Engineer: The target is a cupin domain-containing protein from the Terrabacteria group: MSIHLDDMPVEIDQGDLQTRYLELGGMSIRYVRVPAGADMAPLLKGLPDDRCPSPHWGIVLTGALNVVHGDGSTETATAGSVYYWPPGHTATTEEPAEFIEVGPVEEMRQFYQHVRAMFSTHEEYEERS

The starting nanobody, numbered sequentially along its chain, is: EVQLVESGGGLVQPGGSLRLSCAASGFTFSNYAMSWVRQAPGKGLEWVATIGVDPSRKDYVDSVQGRFTISRDNAKKSLYLQMNSLRAEDTAVYYCARIRPLRFGYVYVYDKRGQGTLVTVSS

Backbone model:
């Protein structure tokens, strides 16, 4: 089975931030488009050991991801990079980026539920119609 | 015009303290979660701390936990970072950042950032 990127269900569509998500074969598969100045590190706090519980595999489609690993080592994953990041990494962007990320469904669900809870503390968010 | 202006940086010896301030204008400050982020020379941007719209909601990167305290004064439209027990690795330009109000996201998006204030920790 294959699915075109444009046919993946939209999860988030908020201007220059878009994600598309589906589950296939026990794996979470997510397309992510992020603007410059995006930062995932704050969303890791509060998880067990303050780490994402899931390993991440993926490919950078456009742009680049600046990554800091749990041991303090750094890398930049540029367009065309296929990556594997063990739990405990962070990523930022200096330019807009697009990537596909794959991880085990259950661990990725735990991360997603945590991220959602972090955003629910932003009270202005609840005023939308 | 939305503005964020950081101040309070400087040269300090290891083990010293500094208090950073960020003056906000041009928006309803109390409606936004806010972060401090930093950039060491030749490095990428690193998240340091976040304070929620609810000021009791505070989070810190592990390397500063127990040493740094984020706070806000909504009446003065000001964000603060008290930095104690400073180390050489804390040397960076520190930025005050406003977090985009999103219903949900995979990342924080900093939709406005100040000019930064330089903190140098050196003997």
């Amino acid at each position: 089975m294959s699915i075109h990127l444009d046919d993946m269900p939209v999860e988030i569509d908020q201007g220059d931030l878009q994600t598309r998500y589906l589950e296939l074969g026990g794996m979470s598969i997510r397309y992510v488009r992020v603007p410059a100045g995006a930062d995932m590190a704050p969303l890791l706090k509060g998880l067990p050991d303050d780490r994402c519980p899931s390993p991440h595999w993926g490919i950078v489609l456009t742009g680049a991801l600046n990554v800091v690993h749990g041991d303090g080592s750094t890398e930049t994953a540029t367009a065309g990079s296929v990556y594997y990041w063990p739990p405990g990494h962070t990523a930022t962007t200096e330019e807009p980026a697009e990537f596909i990320e794959v991880g085990p469904v259950e661990e990725m669900r735990q991360f997603y539920q945590h991220v959602r809870a972090m955003f629910s503390t932003h009270e202005e968010y609840e005023e939308r119609s | 015009e939305v503005q964020l202006v950081e101040s309070g940086g400087g040269l300090v010896q290891p083990g010293g303290s500094l208090r950073l301030s960020c003056a906000a204008s041009g928006f309803t400050f109390s409606n936004y979660a806010m972060s401090w982020v930093r950039q060491a020379p030749g490095k990428g941007l690193e998240w340091v701390a976040t304070i929620g719209v609810d000021p009791s909601r505070k989070d810190y990167v592990d390397s500063v936990q127990g040493r740094f305290t984020i706070s806000r004064d909504n009446a003065k439209k000001s964000l603060y970072l008290q930095m104690n027990s400073l180390r050489a690795e804390d040397t960076a330009v520190y930025y005050c950042a406003r977090i985009r109000p999103l219903r949900f996201g995979y990342v924080y998006v900093y939709d406005k950032r100040g000019q930064g204030t330089l903190v140098t920790v050196s003997s």

Analyst: Every structure and binding outcome here is a prediction, and nothing is measured.

Engineer: Would the binder bind better or worse with R to Y at position 103 and Y to F at position 110, both in CDR3?

Analyst: Worse, by prediction. R103 only grazes the target, while Y110 hydrogen-bonds to target D39 and pairs backbones with G37. Phenylalanine lacks tyrosine's hydroxyl, which may matter, but no reliable bound structure emerges to separate the mutations.

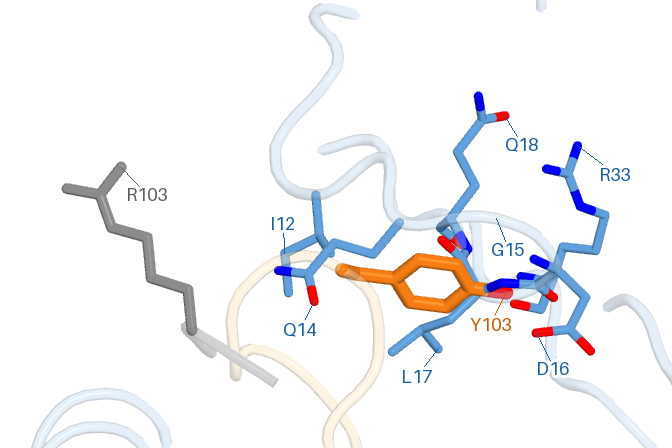
R to Y at position 103, overlaid on the earlier pose, with the old side chain gray, the new one orange and target residues, including Q14 and D16, blue. These views use one predicted model apiece and draw its polar contacts as dashes; a bond that most other predictions lack is treated as absent in the text.

Engineer: Does R to Y at position 100 make a stronger or weaker binder than the start?

Analyst: A weaker one, as modelled. This CDR3 arginine forms a salt bridge with target D16, which neutral tyrosine cannot replace. That may be why the design has no dependable placement.

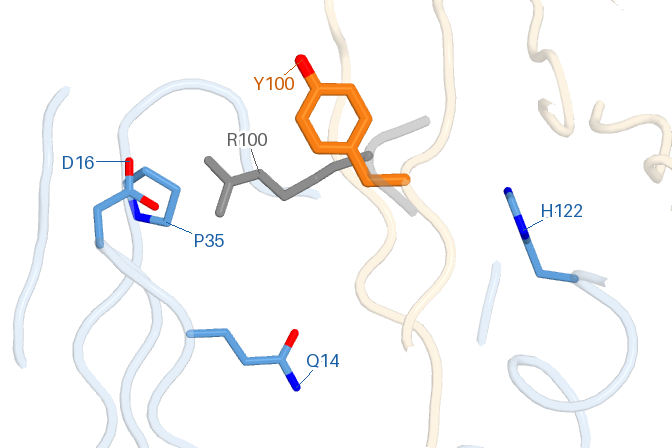
R to Y at position 100, overlaid near target Q14 and D16.

Engineer: What is the effect of R to W at position 103?

Analyst: Negative, in the prediction. R103 merely brushes target Q14 and Y125, and the tryptophan design's pose is uncertain, so the contacts don't explain the loss.

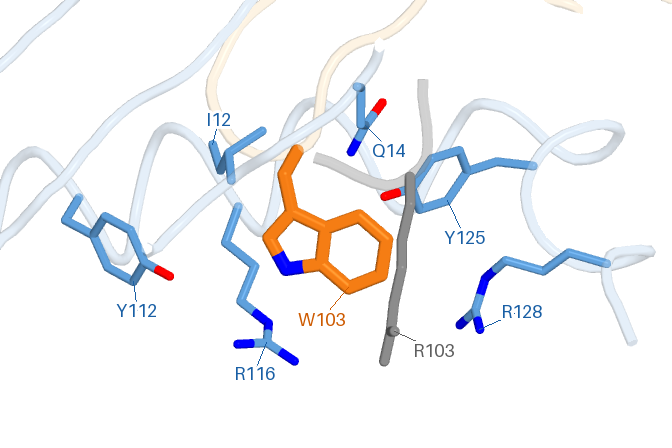
R to W at position 103, overlaid near target Q14 and Y125.

Engineer: Is binding tighter or looser with Y to S at position 110?

Analyst: Predicted to be looser, with no trustworthy pose. Serine could in principle keep the backbone bond to target G37, so the likelier loss is tyrosine's side chain lying against D39.

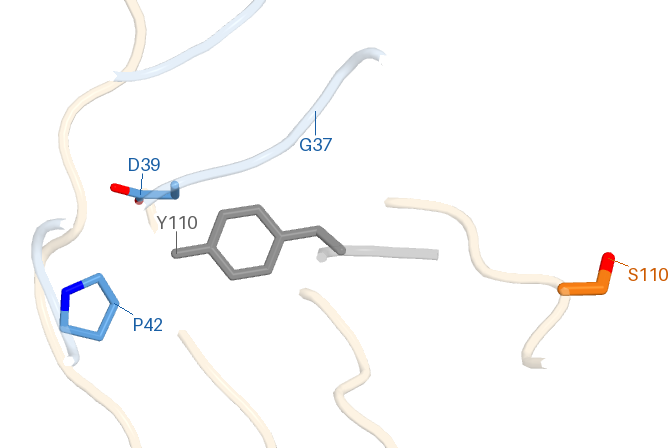
Y to S at position 110, overlaid near target G37 and D39.

Engineer: How does F to R at position 104, with Y to F at position 110, compare with the start?

Analyst: Its predicted affinity falls short. F104, in CDR3, rests against target I12 and R116 and bonds to Q14 through its backbone. The new contacts are uncertain, and either mutation could be responsible.

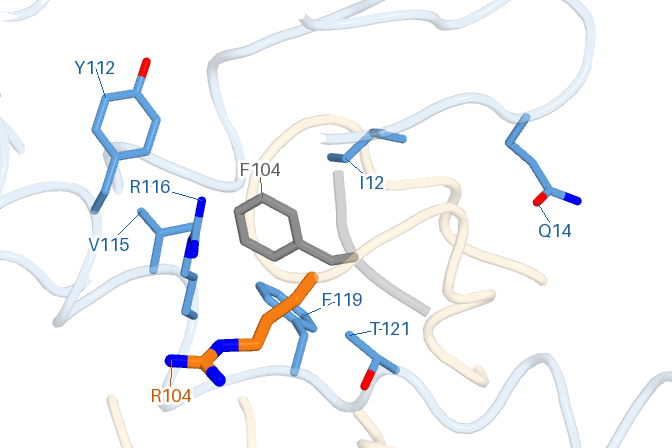
F to R at position 104, near target I12, Q14 and R116.

Engineer: What does F to K at position 104 do to binding?

Analyst: It greatly strengthens predicted binding, making this the best design so far. Lysine keeps the contacts with target I12 and Q14 but leaves R116. Elsewhere, binder T50 and Y108 now meet target H122, and binder R103 gains a backbone bond to Q14. The benefit may come from the loop settling differently, since lysine itself gains no partner.

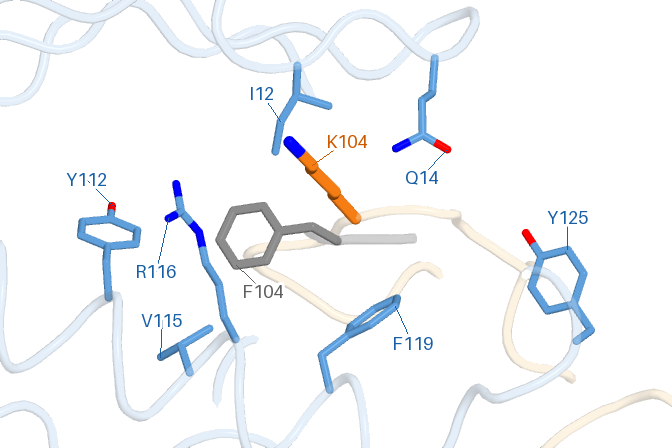
F to K at position 104, near target I12, Q14 and R116.

Engineer: From there, would binding be better or worse with R to I at position 57 and K to F at position 104?

Analyst: Far worse, as computed, with no credible pose. R57, in CDR2, only skims target T121 and H122. Giving up the favorable lysine probably hurts, though the isoleucine's share is unknown.

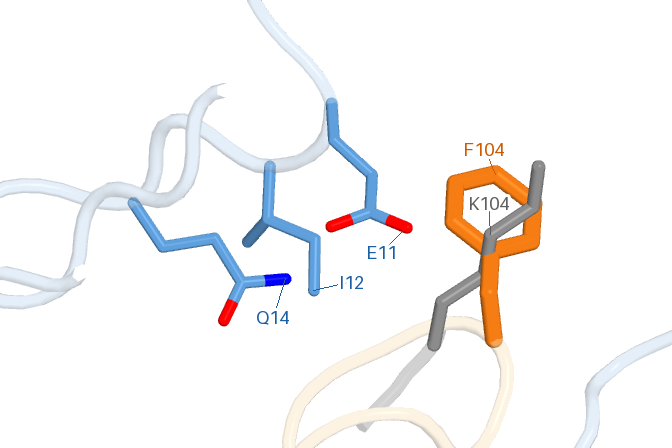
K to F at position 104, near target E11, I12 and Q14.

Engineer: Is the binder stronger or weaker with R to Q at position 103 and Y to E at position 110?

Analyst: Much weaker, by prediction, and its placement is unresolved. R103's bond to target Q14 uses the backbone, so glutamine might keep it. Glutamate would put a negative charge beside target D39, a plausible but unisolated cause.

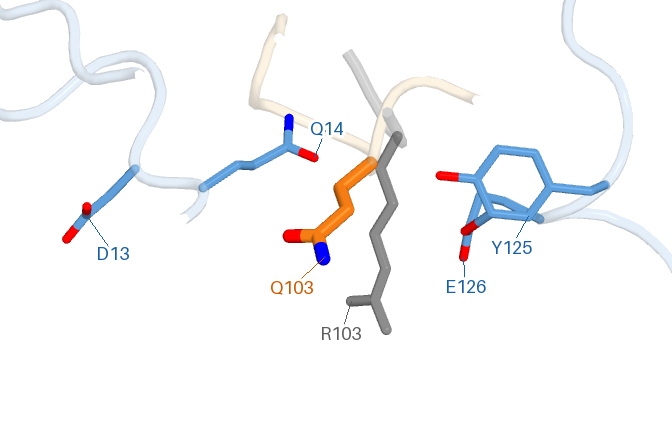
R to Q at position 103, overlaid near target Q14 and Y125.

Engineer: What is the effect of G to E at position 105 with Y to S at position 110?

Analyst: Strongly negative, as modelled, with no reliable complex. G105, in CDR3, lies close to target I12, V115, R116 and F119, mostly nonpolar surroundings that may not accommodate glutamate. The serine is also unfavorable on its own in the starting design.

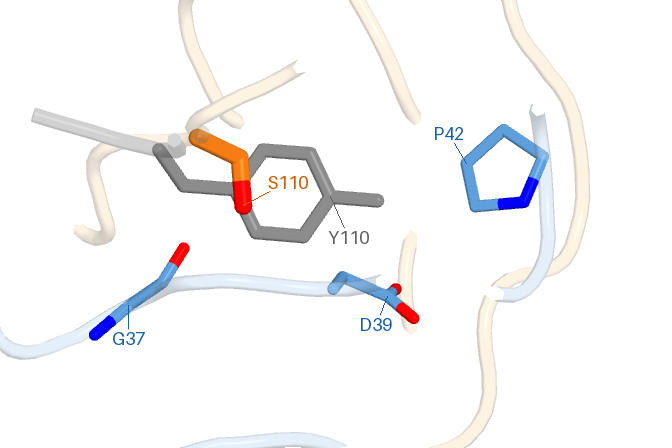
Y to S at position 110, overlaid near target D39 and P42.

Engineer: Is binding tighter or looser with A to Y at position 33 and V to L at position 109?

Analyst: Looser, in the prediction. In CDR1, Y33 presses on target H122 and Y125, where alanine makes little contact. In CDR3, L109 adds target L17 and A38 to valine's contact with P35. However, binder T50 and D59 both lose their hold on target H122, so the added bulk may displace more useful interactions.

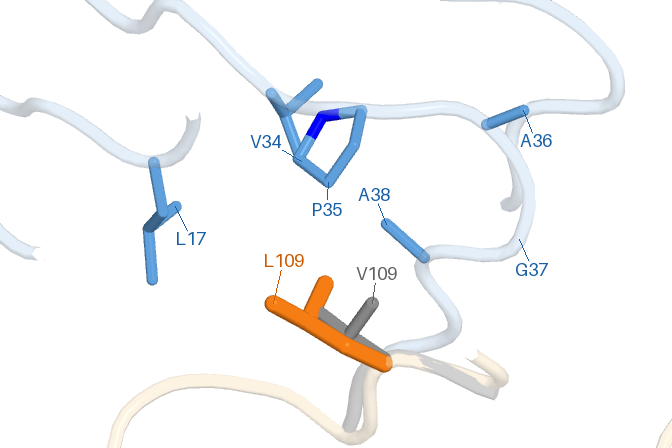
V to L at position 109, near target L17, P35 and A38.

Engineer: How does P to Y at position 101, with K to F at position 104, compare with the best design so far?

Analyst: It falls far short in predicted affinity and has no clear pose. P101 sits against target Y125 and may help shape CDR3, but losing K104 could account for the drop by itself.

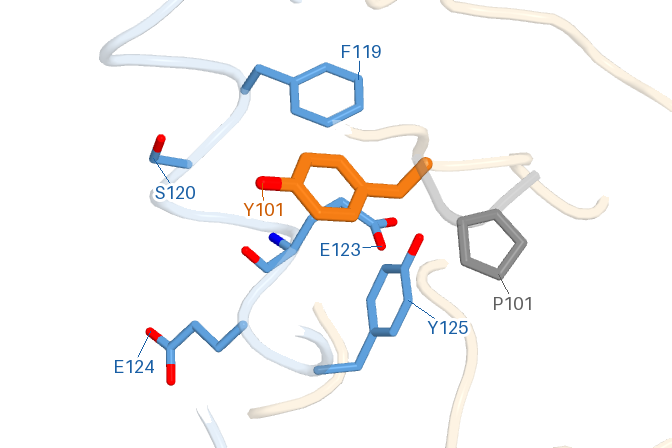
P to Y at position 101, overlaid near target E123 and Y125.

Engineer: What do L to Y at position 102 and Y to F at position 106 do?

Analyst: They strengthen modelled binding, and both CDR3 mutations carry forward. Y102 retains leucine's contacts with target Q14, L17 and F119 and adds a hydrogen bond to D16. F106 gives up tyrosine's contacts with target E11, R30 and R116, keeps I12, T19 and Y112, and gains L17, V32 and V34. A ring without a hydroxyl plausibly suits that greasy patch, though neither mutation can be credited alone.

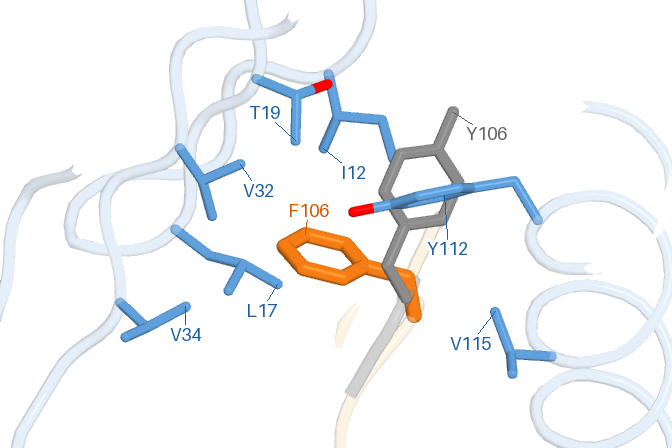
Y to F at position 106, near target L17, V32 and V34.

Engineer: Would that design bind better or worse with Y to G at position 108 and V to L at position 109?

Analyst: Far worse, by prediction, with no convincing placement. Y108, in CDR3, pairs backbones with target D39, covers P42, L43 and F119, and hydrogen-bonds to H122. Glycine removes that side chain and probably loosens the loop. Leucine may also disturb valine's fit against target P35 and A38.

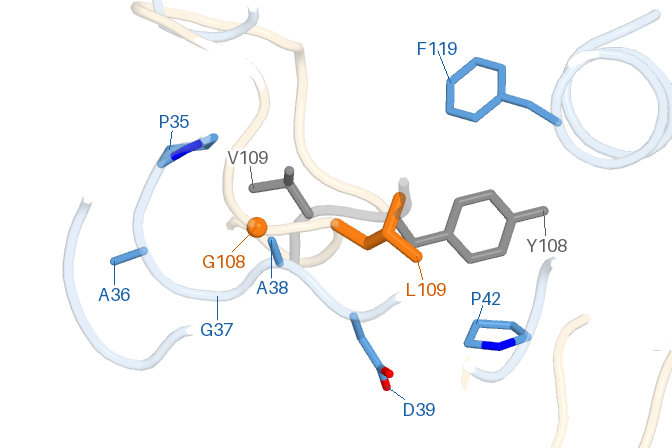
Y to G at position 108 and V to L at position 109, overlaid near target P35, D39 and P42.

Engineer: Do D to N at position 54 and Y to V at position 110 give a stronger or weaker binder?

Analyst: A much weaker one is expected, and its pose is uncertain. D54, in CDR2, scarcely reaches target E124. Valine has neither ring nor hydroxyl to offer target D39, which seems the likelier problem.

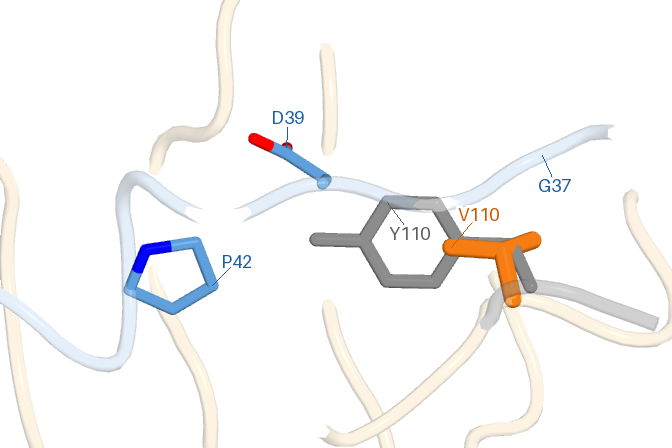
Y to V at position 110, overlaid near target G37 and D39.

Engineer: What is the effect of I to V at position 99 with Y to M at position 108?

Analyst: Positive, as computed, and both are kept. Position 99, in CDR3, only brushes target E123 either way. M108 preserves the backbone bond to target D39 and the packing against P42, L43 and H122, but loses the F119 contact and the hydrogen bond to H122. Flexible methionine may fit more comfortably, but the contacts don't explain the gain.

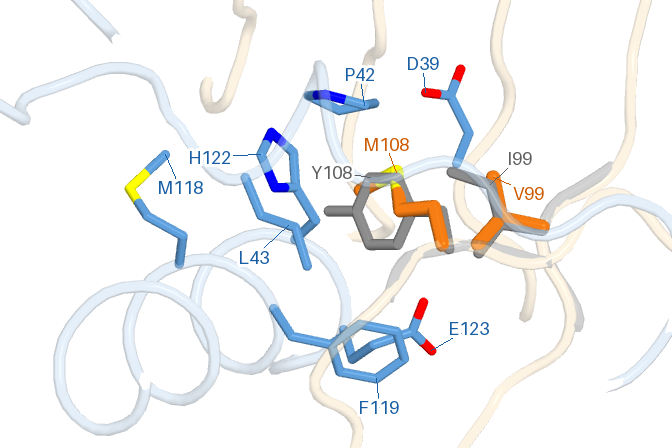
Y to M at position 108 and I to V at position 99, near target P42, L43, H122 and E123.

Engineer: Is binding tighter or looser with D to S at position 59 and G to M at position 105?

Analyst: Much looser, as predicted. In CDR2, serine loses aspartate's hydrogen bond to target H122. M105 meets target F119, which glycine only grazes, but binder Y102 loses that same partner. Binder R57 and M108 also part from target T121 and H122, respectively. Crowding and the missing bond could both contribute.

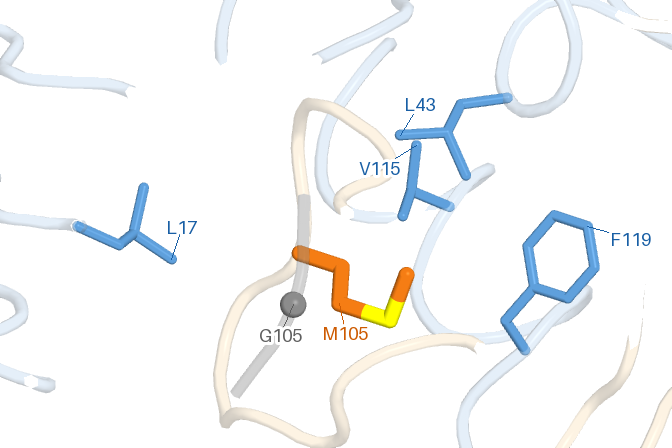
G to M at position 105, near target L17, V115 and F119.

Engineer: Which design is best overall?

Analyst: The one carrying V99, Y102, K104, F106 and M108. It has a confidently modelled interface and is predicted to bind far better than the start: EVQLVESGGGLVQPGGSLRLSCAASGFTFSNYAMSWVRQAPGKGLEWVATIGVDPSRKDYVDSVQGRFTISRDNAKKSLYLQMNSLRAEDTAVYYCARVRPYRKGFVMVYDKRGQGTLVTVSS

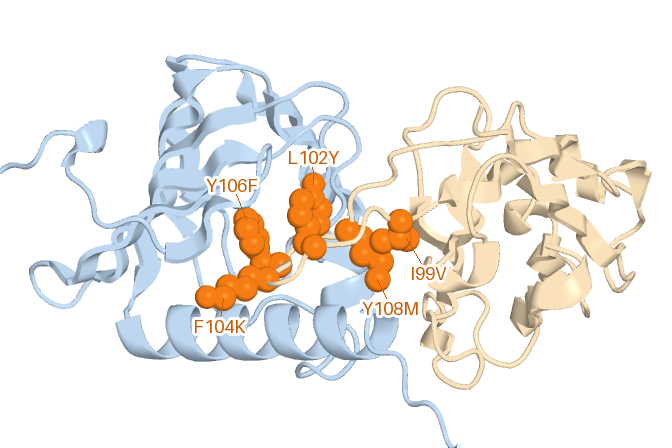
The final complex, with the target pale blue, the binder pale orange and side chains that differ from the start as orange spheres.

Engineer: What does this target want from a binder?

Analyst: The predictions favor an interface carried by CDR3. Binder R100 and Y102 offer a positive charge and a hydrogen bond to target D16, and lysine is clearly preferred to phenylalanine at position 104, beside target Q14. Nonpolar F106 suits the patch around target V32 and V34, and M108 suits target P42 and L43, though each arrives with another mutation. Binder Y110 holds target G37 and D39. Outside that loop, binder T50 and D59 engage target H122, while framework W47 and D62 meet target K45.

The predictions disfavor aromatic replacements at binder positions 100 and 103, and every design that replaces Y110. On the less certain evidence of paired mutations, they also favor keeping G105, retaining a substantial side chain at 108, and avoiding extra bulk at 33 and 109.